The binder covers a largely helical surface of a CC-NBS-LRR class disease resistance protein from almond (Prunus dulcis), where exposed aliphatic side chains lie among charged and polar ones. The structures and binding changes described here are a computational model's assessment of predicted interfaces, and none is measured.

Target sequence: MANLAKLEFAALDLSGDNYLSWVLDAKIHLRANGLGQTIVDENDASPEENAKAMIFLRRHIHEALKSEYVVVDEPLVLWKALGERYDHQRTVTLPRARYE

Starting sequence of the 70-residue minibinder: MSENAKLLKIILEELKEISDPEIKEALIKHLSRQYPFISYEDLKRLVNGSEEEQEEIIEAVERAEEEREQ

Predicted starting complex, target first:
Amino acid sequence: MANLAKLEFAALDLSGDNYLSWVLDAKIHLRANGLGQTIVDENDASPEENAKAMIFLRRHIHEALKSEYVVVDEPLVLWKALGERYDHQRTVTLPRARYE
Amino acid sequence: MSENAKLLKIILEELKEISDPEIKEALIKHLSRQYPFISYEDLKRLVNGSEEEQEEIIEAVERAEEEREQ
């Protein structure tokens, strides 16, 4: 099983500038680990599958977002909340510092 | 199926869900930076190509990874 705690891509920034790329990256990794259903409406994911997806999602969001949503324990609920917050983005951004 | 070939199938399926061509193109560029085992040009071929071209690319990635595992 892939290490769900390992950071595989840039965490969702507080600004949401990287929201669309983050969504794509998160979907790919969840599906690759057999957890794609955890963020789909009316899924039958087990408590264990939901817990794994929560660990993964929390690892890949900004610390401020992690704190704001600390009481959320279902990946679908978190996914929808982030979508409600950021899903008006029309750009794909890689918000990384490039200063040398 | 190799991990890289599995990832390509997932990537193809996810990009098919994106209808805005400017967003799709930006995401293809993003993915080519994220997954160095496939080039930007091959990702474009995968997404825009025929079913035969898609299978060709996936099979090539699968063979390359299987050789590495031998």

The binder's first two helices lie against the target stretch from Leu20 to Ala32. Each design adds mutations to the best binder so far, called the template, and is compared with it.

The first design, L7M+E13Y+E14D+R33Q, is strongly disfavored by the calculation and yields no reliable pose. In the template, binder Glu13 and Glu14 both form salt bridges with target Arg31. Tyrosine removes one charge and aspartate shortens the reach of the other, which may undo this pairing.

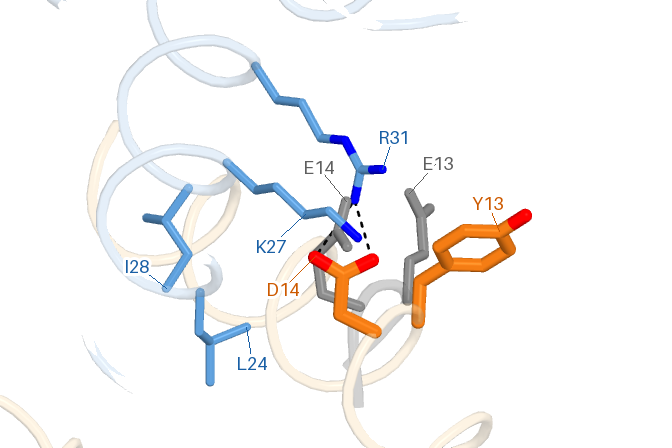
Binder mutations E14D and E13Y beside target Leu24, Lys27, Ile28 and Arg31, with old side chains gray, new ones orange and target residues blue. Dashes in these pictures mark polar contacts in a single prediction; the text counts only contacts that most of the models share.

K6R+N48M+E59A is predicted to be advantageous and becomes the template. Binder Lys6 only grazes target Ala32, whereas arginine rests against it and hydrogen-bonds to its backbone. Binder Leu15 and Leu31 gain contacts with target Leu24 and Ile28, respectively, while binder Gln34 loses its hold on target Glu8 and Phe9. Positions 48 and 59 make no lasting contact, so arginine is a plausible, though unisolated, source of the gain.

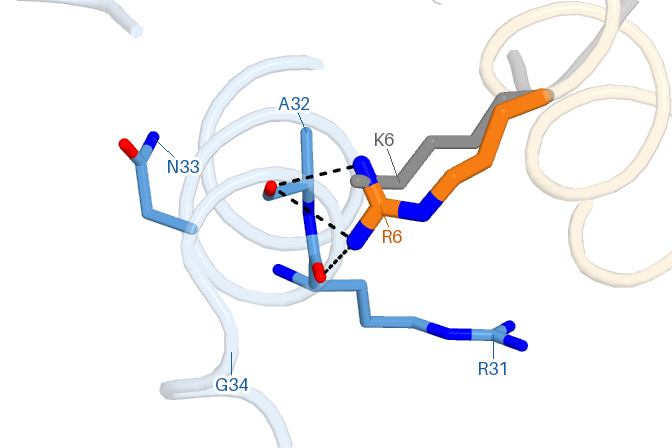
K6R near target Arg31, Ala32, Asn33 and Gly34.

The calculation disfavors R6L+A26V+Q34L. Leucine at binder position 6 cannot donate a side-chain hydrogen bond, and the contact with target Ala32 disappears. Binder Val26 makes no steady contact, and the pose shifts. Binder Leu34 does pack against target Phe9, but this apparently fails to compensate.

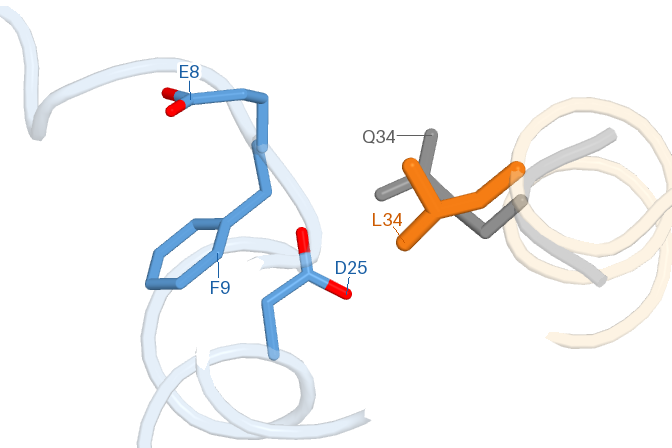
Q34L near target Glu8, Phe9 and Asp25.

I10T+E14Y+L31Y+Y35F is predicted to be severely damaging, with no dependable placement of the binder. Threonine offers less nonpolar surface than binder Ile10, which covers target Ile28, Arg31 and Ala32. Tyr14 cannot keep the template's salt bridges to target Lys27 and Arg31, and Phe35 lacks the hydroxyl for bonding to target His29. Any of these losses, or the added bulk at position 31, could be responsible.

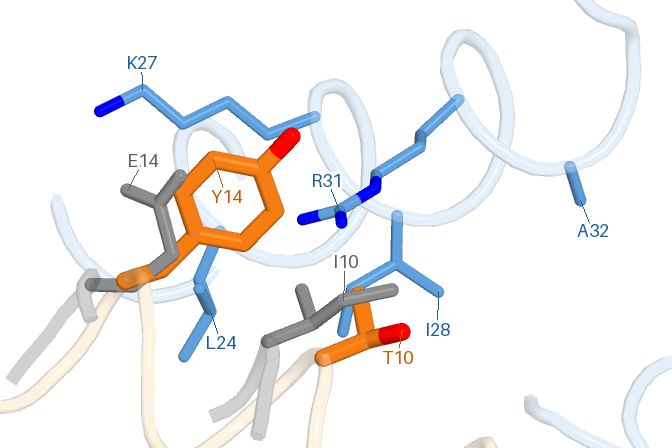
E14Y and I10T beside target Leu24, Lys27, Ile28, Arg31 and Ala32.

With L7I+E13I+E14S+I23K, the design is heavily disfavored and its pose is uncertain. Both acidic partners of target Arg31 are removed, and a charged lysine replaces the isoleucine lying against target Leu20. The chemistry therefore seems mismatched on both binder helices.

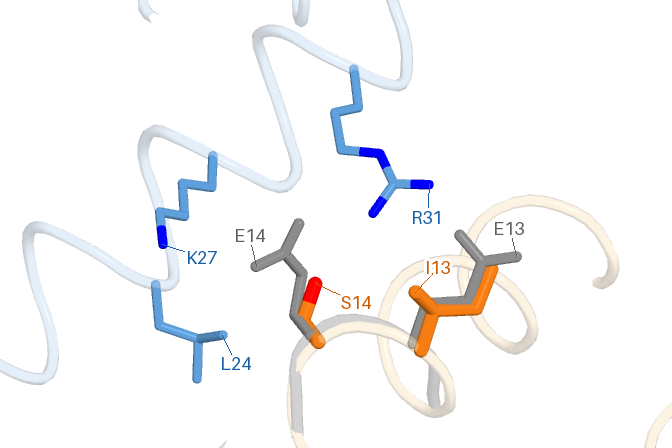
E14S and E13I, overlaid on the template pose, near target Leu24, Lys27 and Arg31.

R6E+L7Q+L15V+K29R is strongly disfavored as well, and the model cannot settle on a complex. Glutamate cannot replace binder Arg6 as a donor to the backbone of target Ala32, and valine may be too short to reach target Leu24 as binder Leu15 does. Binder positions 7 and 29 have only marginal contacts to lose.

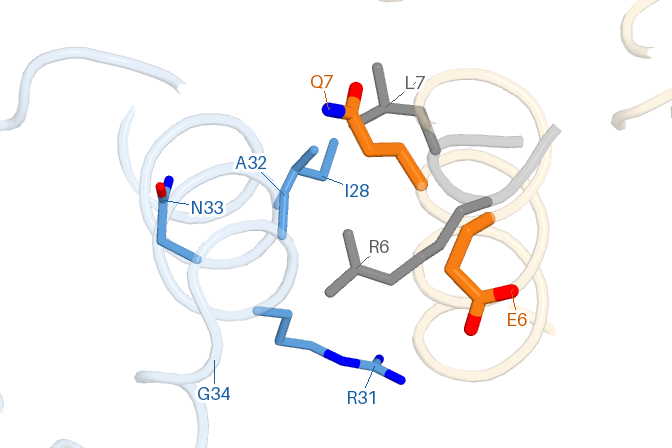
L7Q and R6E, overlaid on the template pose, near target Ile28, Arg31 and Ala32.

For K29E+H30A+Y35F, the prediction is severe damage and no trustworthy pose. Binder His30 sits against target Ser21 and hydrogen-bonds to target Asp25, while binder Tyr35 bonds to target His29. Alanine and phenylalanine remove both polar groups, suggesting that this side of the site needs hydrogen-bonding partners.

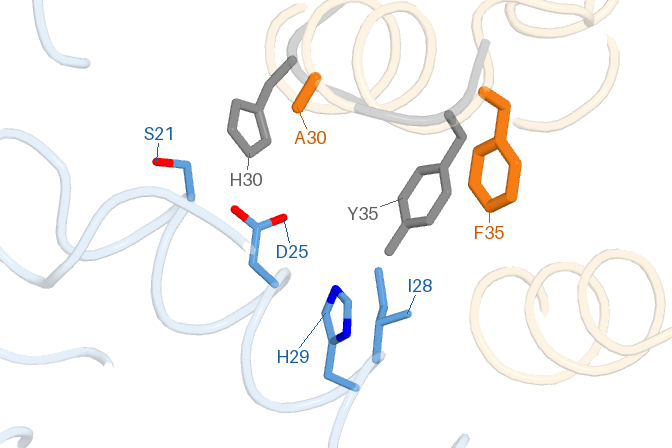
H30A and Y35F, overlaid on the template pose, near target Ser21, Asp25, Ile28 and His29.

I11P+E13K+A26R+L31Y is greatly disfavored, leaving the binding mode unresolved. Proline probably disturbs the first helix where binder Ile11 meets target Ile28, and Lys13 puts a positive charge opposite target Arg31. Tyrosine may also crowd the space that binder Leu31 fills beside target Leu24 and Ile28.

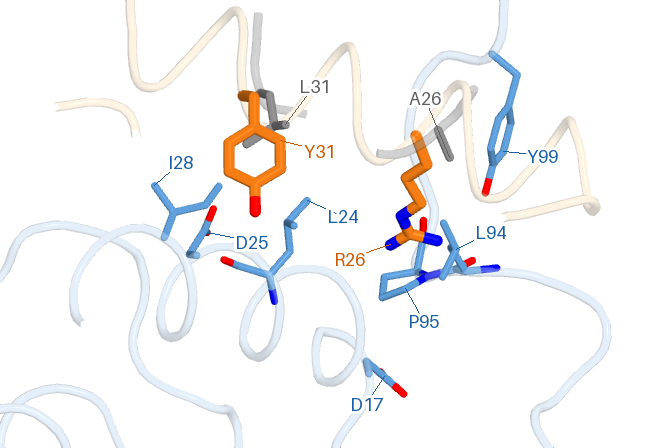
L31Y and A26R, overlaid on the template pose, near target Leu24, Asp25, Ile28 and Leu94.

N4E+I11L+S19P+E22S is predicted to be damaging. Binder Leu11 retains the contact with target Ile28 and binder Glu4 gains one with target Met1, but binder Leu15 leaves target Leu24. Positions 19 and 22 have no stable contact before or after, so the contacts explain this result only in part.

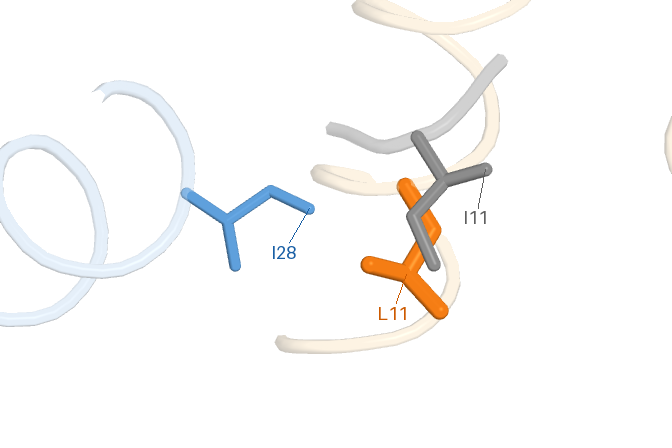
I11L beside target Ile28.

The calculation favors A26M+L31A+E53D+E62A, which becomes the new template. Where binder Ala26 scarcely reaches target Leu94, the long, flexible methionine packs against both target Leu20 and Leu94. Binder Ala31 gives up most of the leucine's contacts, and positions 53 and 62 stay out of the interface. The pose shifts, pairing binder Glu22 with target Arg96, bringing binder Leu27 onto target Leu20 and restoring the bond from binder Gln34 to the backbone of target Glu8. Binder Glu14 loses its contact with target Leu24 and its salt bridge to target Lys27. Added bulk at 26 and reduced bulk at 31 may together let the second helix seat better, although neither is tested alone.

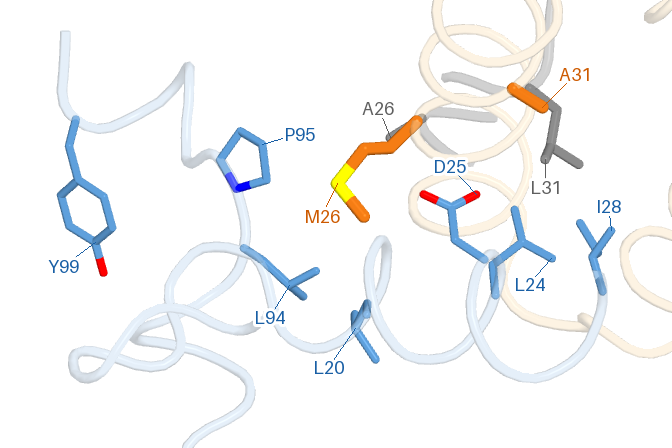
A26M and L31A near target Leu20, Leu24, Ile28 and Leu94.

E13D+E14Q+H30T is predicted to be highly damaging, and no credible pose emerges. The mutations at 13 and 14 are conservative, yet one shortens and the other neutralizes a partner of target Arg31. Threonine may also fall short of target Asp25, which binder His30 reaches.

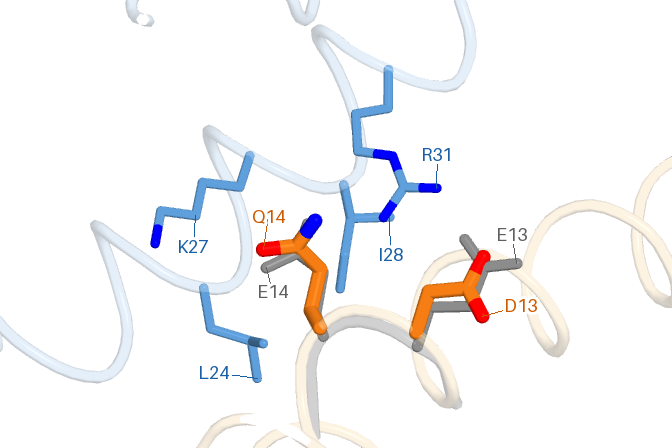
E14Q and E13D, overlaid on the template pose, near target Leu24, Lys27, Ile28 and Arg31.

R6W+I10F+I11L is disfavored by the calculation. Binder Trp6 packs against target Leu4, Arg31 and Ala32 without the former backbone hydrogen bond, Phe10 trades target Ala32 for Lys27, and Leu11 moves from target Ile28 to Leu24. Both salt bridges to target Arg31 vanish, as does the contact of binder Leu15. The aromatic rings seem to add packing at the expense of more useful polar interactions.

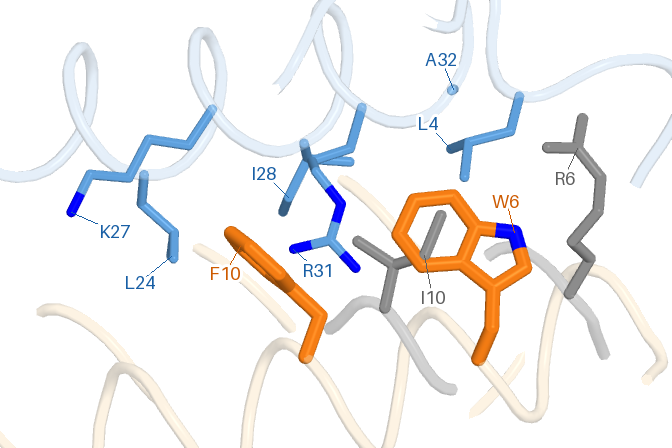
I10F and R6W near target Leu4, Lys27, Ile28, Arg31 and Ala32.

Severe damage is predicted for E13R+E14D+Y35E, which the model cannot place reliably. Binder Arg13 would be expected to repel target Arg31, and Asp14 has less reach toward it. In this template, binder Tyr35 bonds to target Asp25 and His29 and leans on target Ile28, so glutamate both removes a ring and brings like charges together.

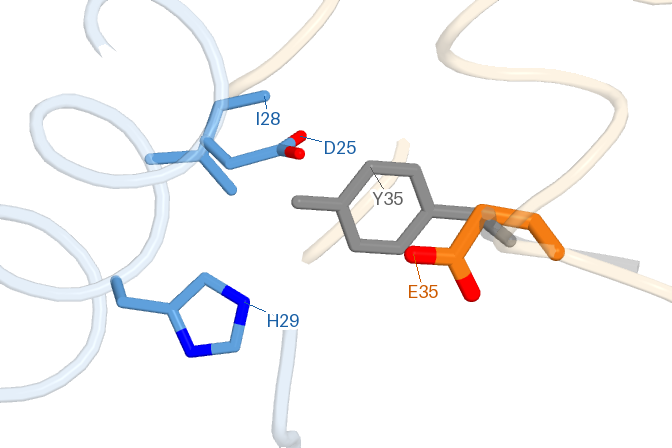
Y35E, overlaid on the template pose, near target Asp25, Ile28 and His29.

E22S+L27Y+H30N+Y35E is strongly disfavored, in a shifted pose. Binder Ser22 loses the salt bridge to target Arg96, and Tyr27 leaves target Leu20 and Ser21 for Asp25 and Ile28 while keeping Leu24. Binder Asn30 bonds to target Ser21 instead of Asp25, and Glu35 only brushes target His29. Target Asp25 thus loses both its hydrogen-bonding partners, a likely part of the cost.

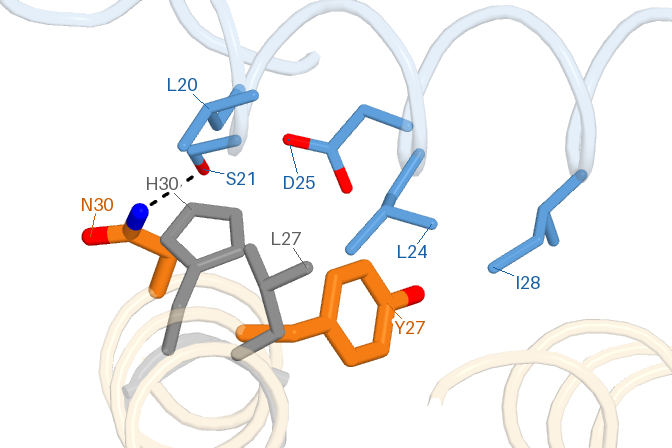
L27Y and H30N beside target Leu20, Ser21, Leu24, Asp25 and Ile28.

The calculation heavily disfavors E3Q+I10Q+Q34I and finds no convincing pose. Glutamine puts a polar amide where binder Ile10 covers target Ile28 and Ala32, while the side chain of Ile34 cannot bond to the backbone of target Glu8. Either could matter more than position 3, which has no steady contact in the template.

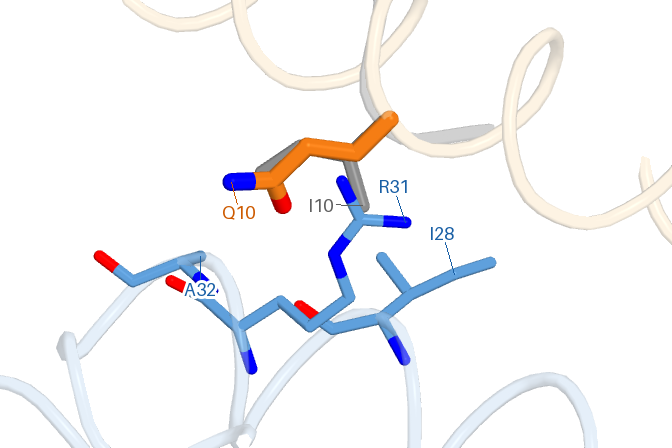
I10Q, overlaid on the template pose, near target Ile28, Arg31 and Ala32.

E3V+I23L+Y35L is predicted to be very damaging. Binder Leu23 keeps target Leu20 but loses Leu94, and Leu35 surrenders the tyrosine's hydrogen bonds and packing. As the pose shifts, binder Met26 also leaves target Leu20. New polar links from binder Glu14 to target Lys27 and from binder Gln34 to target Asp25 apparently cannot make up for these losses.

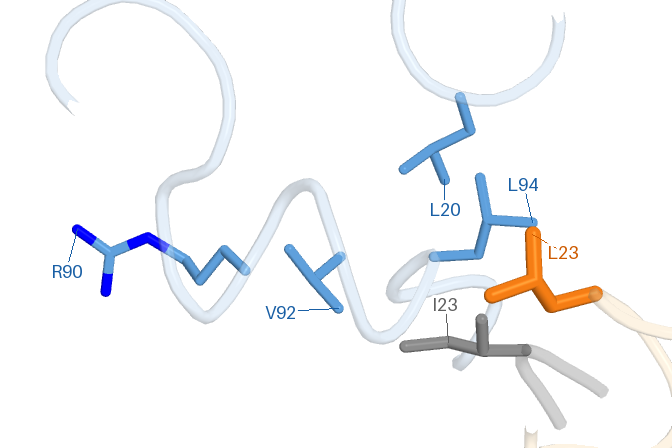
I23L near target Leu20, Arg90, Val92 and Leu94.

The best design overall carries K6R+A26M+L31A+N48M+E53D+E59A+E62A. It is favored over the starting binder, and its interface is predicted with confidence.

Final sequence: MSENARLLKIILEELKEISDPEIKEMLIKHASRQYPFISYEDLKRLVMGSEEDQEEIIAAVARAEEEREQ

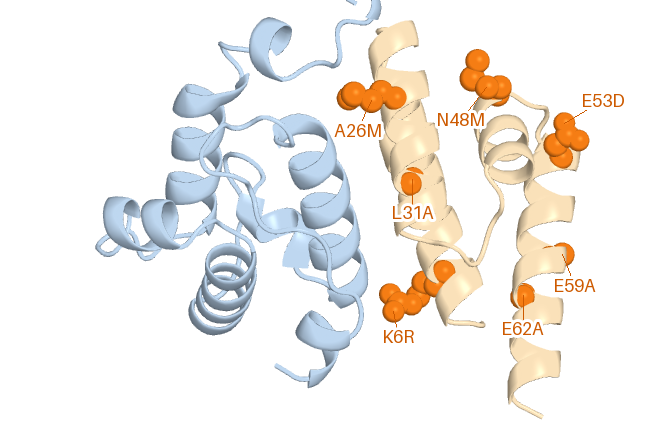
The final complex, with the target pale blue, the binder pale orange and side chains that differ from the start as orange spheres.

Because the mutations come in groups, preferences at single positions remain inferences. The predictions favor an aliphatic center, with binder Ile10 and Ile11 on target Ile28, binder Leu15 and Leu27 on target Leu24, and binder Ile23 and Met26 spanning target Leu20 and Leu94, alongside a small residue at binder position 31. Around this center they favor glutamates at 13 and 14 for target Arg31 and at 22 for target Arg96. Hydrogen bonds complete the interface: binder Arg6 and Gln34 to the backbones of target Ala32 and Glu8, respectively, binder His30 to target Asp25, and binder Tyr35 to target Asp25 and His29. The calculations argue against shortening, neutralizing or reversing the charges facing target Arg31, placing polar residues or aromatic rings in the aliphatic center, and exchanging the hydrogen-bonding side chains for nonpolar ones.